The surface to keep in mind belongs to a DUF4160 domain-containing protein. Our nanobody covered a patch where strands offered leucines, a tryptophan and a lysine, bordered by a helix bearing charged side chains and by loops that included the target's C-terminal tail. Every structure and binding outcome here was predicted by computer, and none was measured.

The target: MPQILRIGPYTIYFWSNENNPLEPIHVHIAEGTPSENATKIWITSTGKTLLSNNSSHIPDRILRKIMRIIESNSAAIIEKWINQFGEIRYFC

The starting nanobody: EVQLVESGGGLVQPGGSLRLSCAASGFTFSIIIMSWVRQAPGKGLEWVATIVNDGSHIDYVDSVKGRFTISRDNAKKSLYLQMNSLRAEDTAVYYCAKGAVRNDPPDSRGQGTLVTVSS

In silico complex, binder last:
């Protein structure tokens, strides 16, 4: 499981075994250790972020701040995704 | 507390129209993807449509494309589904849901509103 970023108590990551079928590029946010029911963020083809769910119950103000940081790192995240899966598609 | 309240369902003849509404509260509506899902009698949940937070991207299941229109009003914290050219196979309980549920189970959904398309 590639851990991409850590922001305070929050870990931003994606699962390395999500290729049957491969979803559009996304990351999860969890407080502390990665979990199966974590907040999910889509990364768009233009490097923007879209909130799919907030299953980690991250306060909205903090979540918006983390999403901007993810956007600032979107190129690196996309590179790691392609290195892991060999292909990429976008939610939009 | 997250609340999603659907309304606007009813009995309608084939070829008719209905407009569903969803009132949202307890979360920041303007930052999350919203969807409609439906459940026909005796069937599982079927994803119907998704709209991103600012409305700039919309997806539909093929069976409703060209007939249904999803929209949102972030100021009113409301989600809508305009359903035109209704068919018997559109009969279902329609649910408003947080998130892009096509790829994931819904984060939250309401109690649903029944749409019956029948002669």
């Amino acid at each position: 499981m590639p851990q991409i970023l850590r922001i305070g108590p929050y870990t931003i990551y994606f699962w390395s075994n999500e290729n049957n079928p491969l979803e559009p590029i996304h990351v999860h946010i969890a407080e502390g250790t990665p979990s199966e029911n974590a907040t999910k963020i889509w990364i768009t083809s233009t490097g923007k972020t879209l909130l799919s769910n907030n299953s980690s119950h991250i306060p909205d103000r903090i979540l918006r701040k983390i999403m901007r940081i993810i956007e600032s790192n979107s190129a690196a995240i996309i590179e790691k995704w392609i290195n892991q899966f060999g292909e990429i598609r976008y939610f939009c | 507390e997250v609340q999603l309240v659907e309304s606007g369902g009813g009995l309608v003849q084939p070829g008719g129209s209905l407009r569903l509404s969803c009132a949202a509260s307890g979360f920041t509506f303007s930052i999350i993807i919203m969807s409609w899902v439906r459940q026909a009698p005796g069937k599982g949940l079927e994803w119907v449509a998704t709209i991103v937070n600012d409305g700039s991207h919309i997806d539909y299941v093929d069976s409703v494309k060209g007939r249904f229109t999803i929209s949102r009003d972030n100021a009113k914290k409301s989600l809508y589904l305009q359903m035109n050219s209704l068919r018997a196979e559109d009969t279902a309980v329609y649910y408003c849901a947080k998130g892009a549920v096509r790829n994931d189970p819904p984060d939250s959904r309401g109690q649903g509103t029944l749409v019956t398309v029948s002669s």

Residues are numbered sequentially along each chain, with no antibody scheme. At the start, the binder's CDR1 lay against target Leu50, Leu51 and the helix, CDR2 met the tail at Phe91 and Cys92, and CDR3 reached Lys40 and Trp42. Each variant was built on, and compared with, the best design so far, which I'll call the template.

## Ile33 to Thr

We begin in CDR1, where binder Ile33 became Thr. The isoleucine had rested against target Leu50, Leu51 and Phe91, with a backbone-to-backbone hydrogen bond to Leu51. Predicted binding was weaker, and the variant had no reliable pose. Threonine is smaller and carries a hydroxyl, probably a poor match for such oily neighbours.

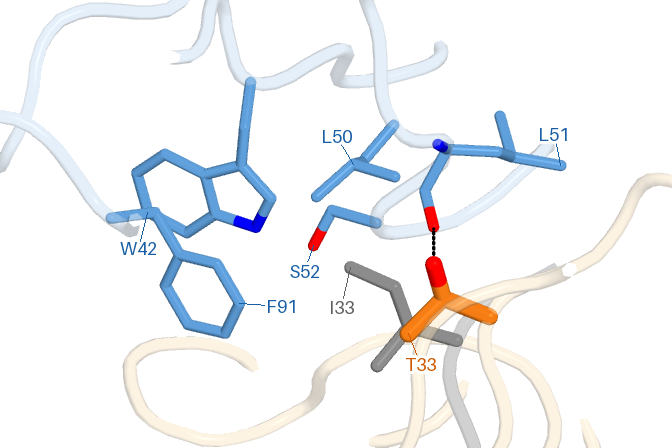
Ile33 to Thr, with the old side chain in gray, the new one in orange, and target residues including Leu50, Leu51 and Phe91 in blue. The close-ups each come from a single predicted structure, whose polar contacts are dashed; the text follows the consensus of the predictions, so the two can differ.

## His57 to Pro

In CDR2, binder His57, which leaned on the target's terminal Cys92, was changed to Pro. This weakened predicted binding and left the nanobody's placement uncertain. Proline may have lost the histidine's fit against the tail, and it also constrains the backbone.

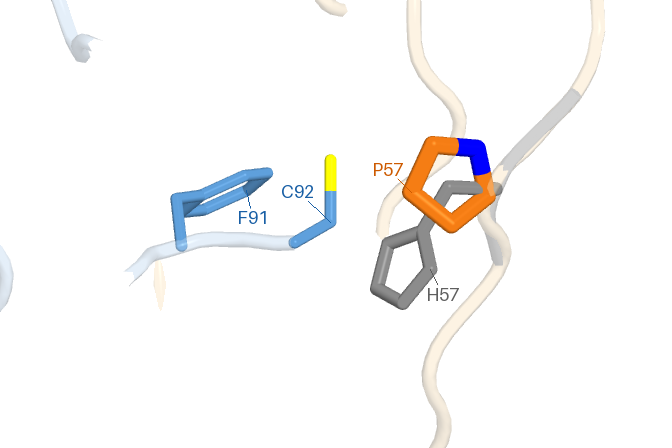
His57 to Pro, overlaid on the template's pose beside target Phe91 and Cys92.

## Gly99 to Tyr

Binder Gly99, in CDR3, only grazed target Ser52. With Tyr in its place, predicted binding was weaker. No dependable pose emerged, so we can only guess that the ring lacked room or that the loop needed glycine's flexibility.

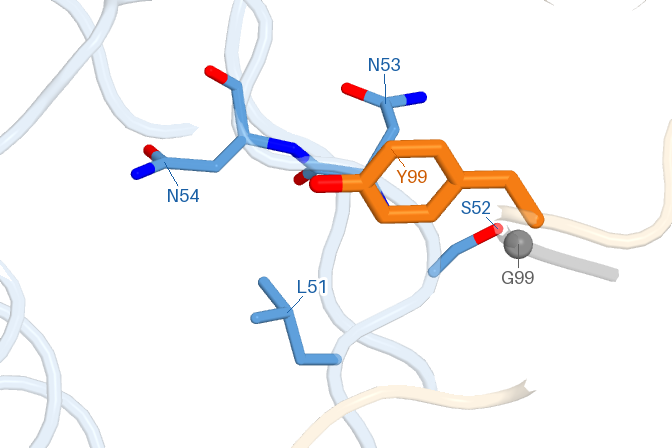
Gly99 to Tyr, overlaid on the template's pose near target Leu51, Ser52, Asn53 and Asn54.

## Ile33 to Val

Changing binder Ile33 to Val trimmed a single carbon from the side chain that met target Leu50, Leu51 and Phe91. The variant was predicted to bind more weakly and could not be placed with confidence. Valine is also branched and nonpolar, which suggests that isoleucine's extra reach mattered.

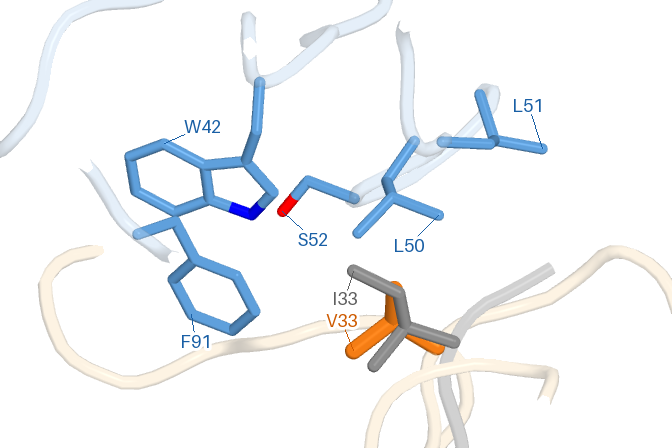
Ile33 to Val among target Trp42, Leu50, Leu51 and Phe91.

## Ile31 to Met

Nearby in CDR1, binder Ile31 was changed to Met. It had touched target Leu51 on a strand, along with Asp60 and Arg64 on the helix. Predicted binding grew stronger. Methionine kept those partners and added Leu63, probably because its longer, flexible chain could extend farther between strand and helix. This variant became the template.

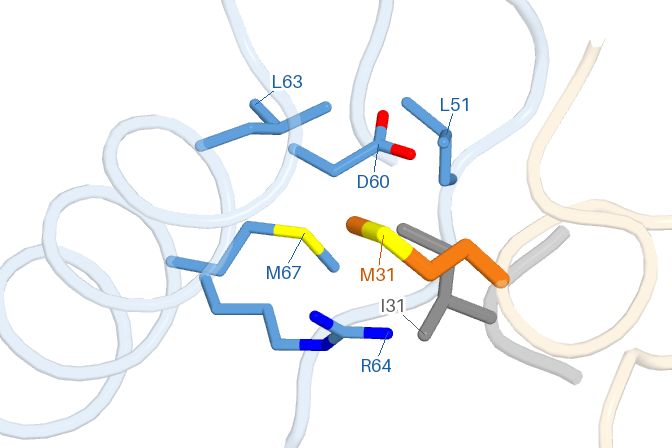
Ile31 to Met with target Leu51, Asp60, Leu63 and Arg64.

## Met31 to Leu

Binder Met31, lying against target Leu51, Asp60, Leu63 and Arg64, next became Leu. Predicted binding was far weaker, with no trustworthy pose. Leucine is similar in bulk but shorter and forked, so hydrophobicity alone was apparently not enough.

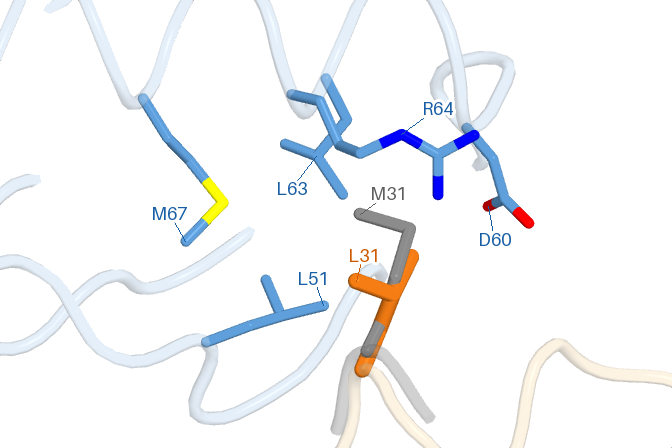
Met31 to Leu beside target Leu51, Asp60, Leu63 and Arg64.

## Met31 to Trp

Changing binder Met31 to Trp put an indole where methionine had met target Leu51 and the helix. The result was much weaker predicted binding. The complex was left unresolved, but a broad, rigid ring may not have fitted a space that suited a slender chain.

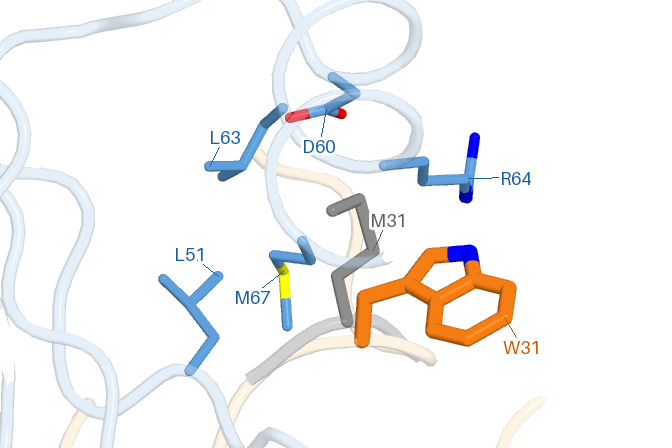
Met31 to Trp, overlaid on the template's pose with target Leu51, Asp60, Leu63 and Arg64.

## His57 to Phe

Back in CDR2, binder His57 to Phe exchanged one ring for another at the contact with target Cys92. Predicted binding weakened sharply, and no convincing pose remained. Taken with the proline variant, this hints that histidine's particular size or polar nitrogens mattered.

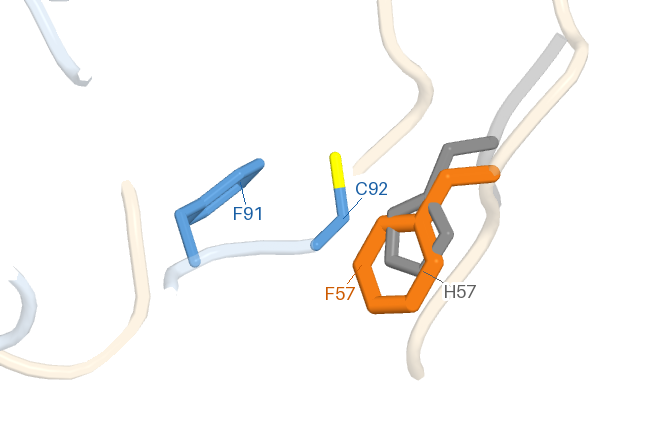
His57 to Phe next to target Phe91 and Cys92.

## Ile33 to Gln

Binder Ile33, still seated on target Leu50, Leu51 and Phe91, was changed to Gln. This variant had far weaker predicted binding and no settled position on the target. As with threonine, a polar group was probably costly to bury among nonpolar side chains.

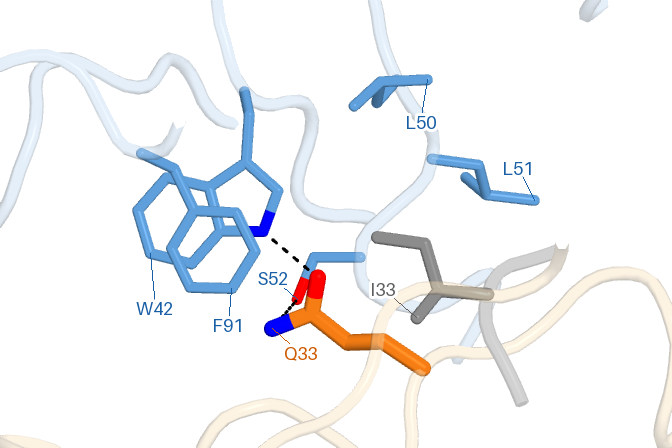
Ile33 to Gln with target Trp42, Leu50, Leu51 and Phe91.

## Asp104 to Gln

In CDR3, binder Asp104 formed a salt bridge with target Lys40 but also sat near the negative charge of Glu23. Changing it to the neutral Gln gave much weaker predicted binding. Without a reliable pose the reason is uncertain, but the attraction to lysine may have been worth more than any relief from repulsion.

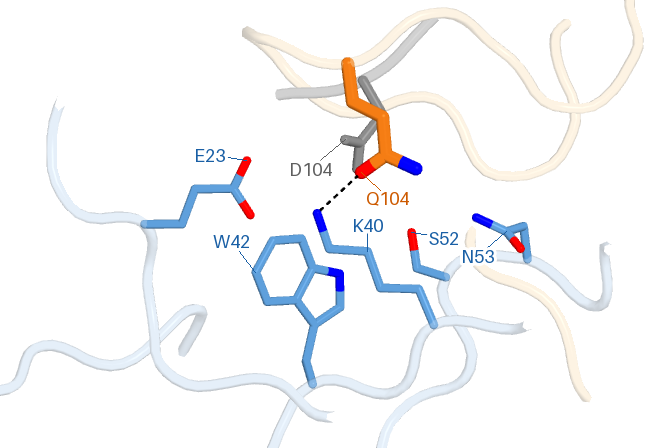
Asp104 to Gln near target Glu23, Lys40 and Trp42.

## Met31 to Lys

Binder Met31 to Lys placed another long, unbranched chain at the contact with target Leu51, Asp60, Leu63 and Arg64. Binding was predicted to be far weaker, and the pose was in doubt. Although Asp60 offered an opposite charge, lysine would plausibly have been unwelcome beside the leucines and the positive Arg64.

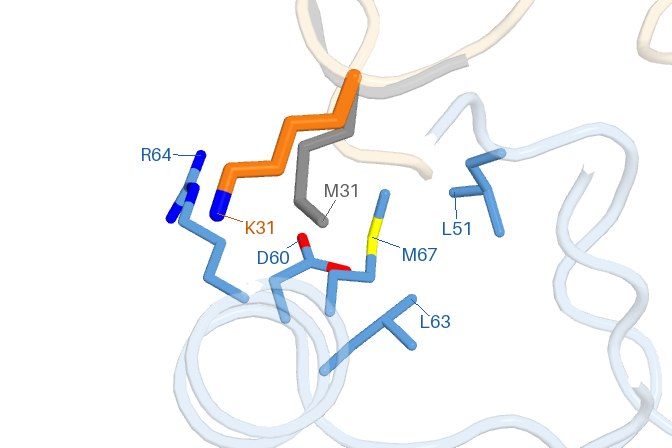
Met31 to Lys, overlaid on the template's pose among target Leu51, Asp60, Leu63 and Arg64.

## Ile33 to Phe

With Ile33 to Phe, the binder presented a larger hydrophobic group where it had touched target Leu50, Leu51 and Phe91. Predicted binding became much weaker, with no clear arrangement of the partners. The ring may have crowded the site and disturbed the backbone hydrogen bond to Leu51.

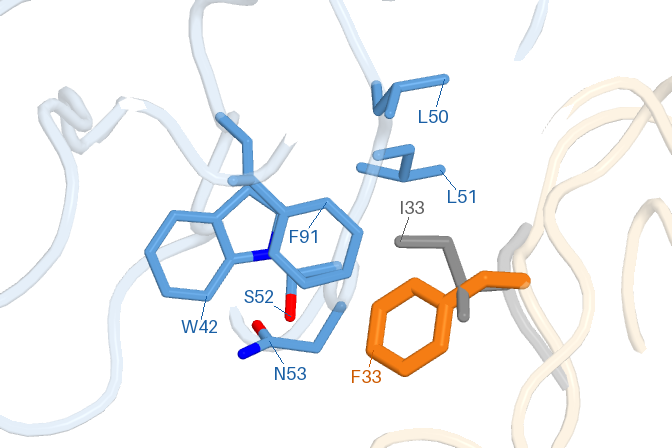
Ile33 to Phe, overlaid on the template's pose with target Trp42, Leu50, Leu51 and Phe91.

## Val52 to Met

Binder Val52 in CDR2, which touched target Leu50 in this template, was changed to Met. Far weaker predicted binding followed. The variant could not be positioned reliably, and perhaps this spot had room only for a compact side chain.

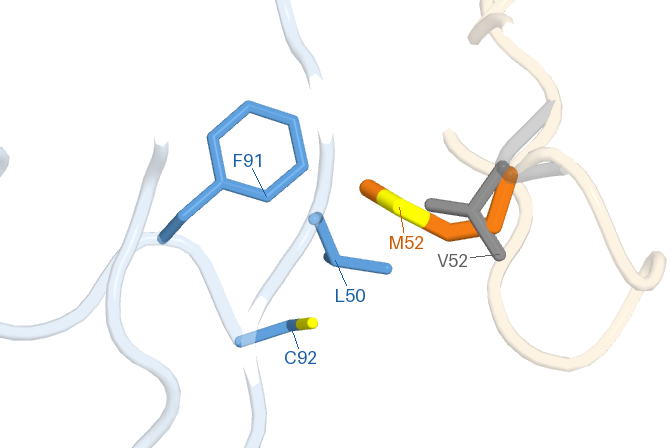
Val52 to Met, overlaid on the template's pose near target Leu50, Phe91 and Cys92.

## Asp104 to Trp

Binder Asp104, paired with target Lys40 and close to Glu23, was changed this time to Trp. Predicted binding was greatly weakened, and no credible pose appeared. Neither tryptophan nor glutamine can form a salt bridge, so both results pointed toward a need for the charge, though aspartate's small size may also have counted.

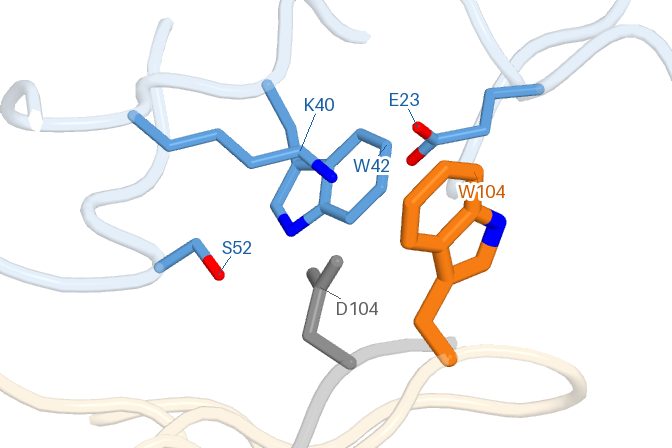
Asp104 to Trp beside target Glu23, Lys40 and Trp42.

## Asn103 to Tyr

Next door, binder Asn103 was changed to Tyr. The asparagine had touched target Trp42 in the starting design but had no consistent partner in the template. Predicted binding was far stronger. The tyrosine settled against target Glu23, Pro24, Trp42 and Phe91, while binder Asp107 lost its contact with target Asn53. Aromatic rings pack well against proline and other aromatics, and covering this patch likely outweighed that loss. The new template carried both Met31 and Tyr103.

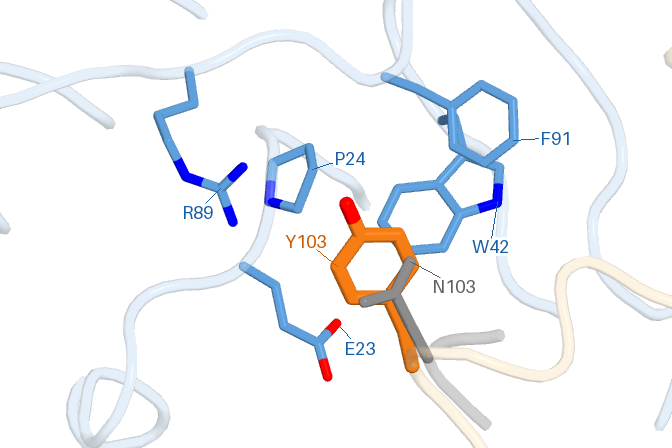
Asn103 to Tyr with target Glu23, Pro24, Trp42 and Phe91.

## Tyr103 to Asp

Binder Tyr103 then became Asp, replacing the ring that lay on target Glu23, Pro24, Trp42 and Phe91. This made predicted binding much weaker. Aspartate merely brushed Glu23 and Trp42, and it was probably too short and too polar to cover the patch.

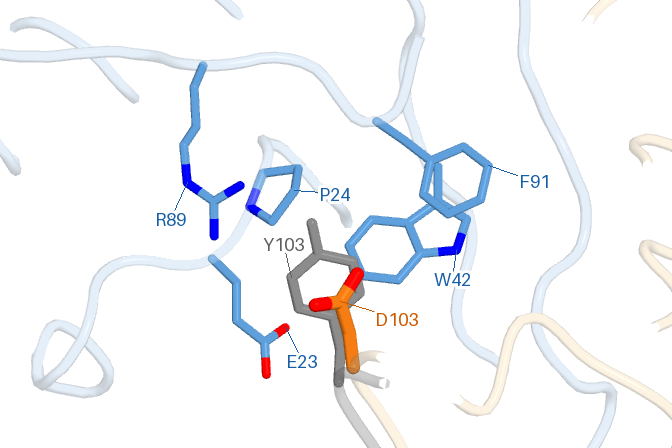
Tyr103 to Asp among target Glu23, Pro24, Trp42 and Phe91.

## Thr50 to Asp

In CDR2, binder Thr50, in only glancing contact with target Phe91, was changed to Asp. Predicted binding came out stronger. The aspartate likewise only skimmed Phe91, but binder Val52 regained a contact with that ring. A small shift in the loop may have helped, though the aspartate's own contacts did not explain the gain. Asp50 joined the template.

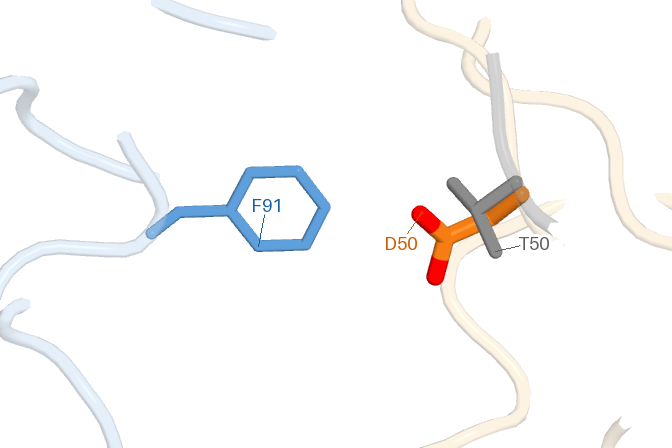
Thr50 to Asp beside target Phe91.

## Tyr103 to Asp, with Asp50 present

On this template, binder Tyr103 still touched target Glu23, Pro24, Trp42 and Phe91, and it was again changed to Asp. Predicted binding was far weaker. The aspartate sat close to the like charge of Glu23, probably adding repulsion to the loss of ring packing. Binder Arg102 gained a contact with target Phe91, and binder Asp107 a hydrogen bond to target Ser55, but these evidently did not compensate.

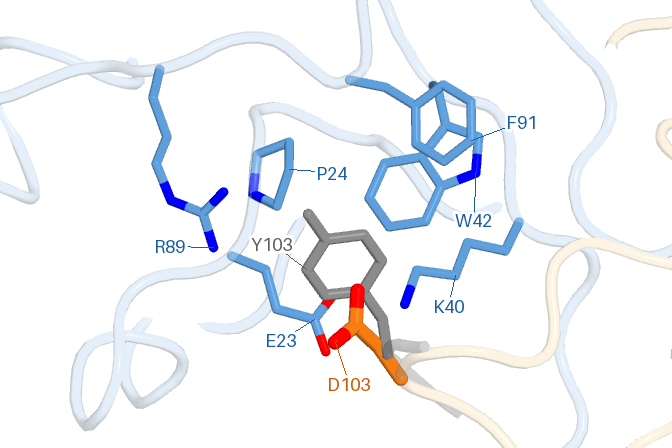
Tyr103 to Asp near target Glu23, Pro24, Lys40, Trp42 and Phe91.

## What this target wants

The best design combined Ile31 to Met, Thr50 to Asp and Asn103 to Tyr. Its predicted binding was far stronger than that of the starting nanobody, and its interface was modelled with confidence.

Its sequence: EVQLVESGGGLVQPGGSLRLSCAASGFTFSMIIMSWVRQAPGKGLEWVADIVNDGSHIDYVDSVKGRFTISRDNAKKSLYLQMNSLRAEDTAVYYCAKGAVRYDPPDSRGQGTLVTVSS

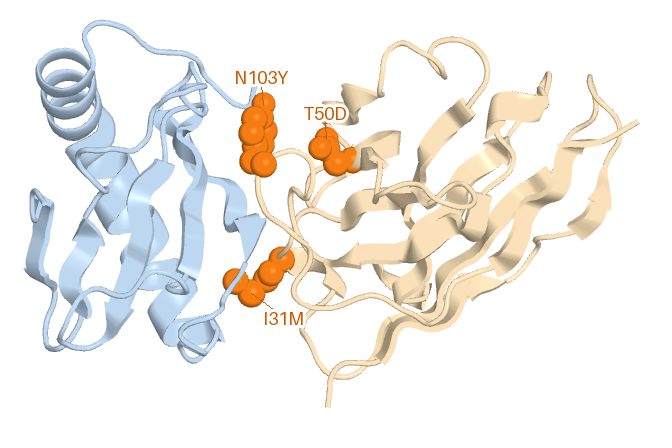
The whole final complex, with the target in pale blue, the binder in pale orange, and side chains that differ from the start as orange spheres.

So what should you take away? The predictions favored nonpolar contacts of quite particular shapes. At binder position 103, they favored an aromatic tyrosine against target Pro24, Trp42 and Phe91, and disfavored a short acid beside Glu23. At position 31, they preferred slender methionine reaching target Leu63 over branched, bulky or positively charged alternatives. At position 33, isoleucine on target Leu50 and Phe91, with its backbone bonded to Leu51, outranked smaller, larger and polar replacements.

Around that core, the predictions favored keeping binder Asp104 paired with target Lys40, compact Val52 against target Leu50 and Phe91, and His57 against target Cys92. They also preferred Asp at binder position 50, for unclear reasons, and Gly over Tyr at 99. Many of the alternatives had no reliable pose, so the explanations are less certain than the rankings. Still, the predictions argued against giving up the salt bridge or adding bulk at positions 33 and 52, and they gave their largest reward to a ring placed where the template had lacked a steady contact.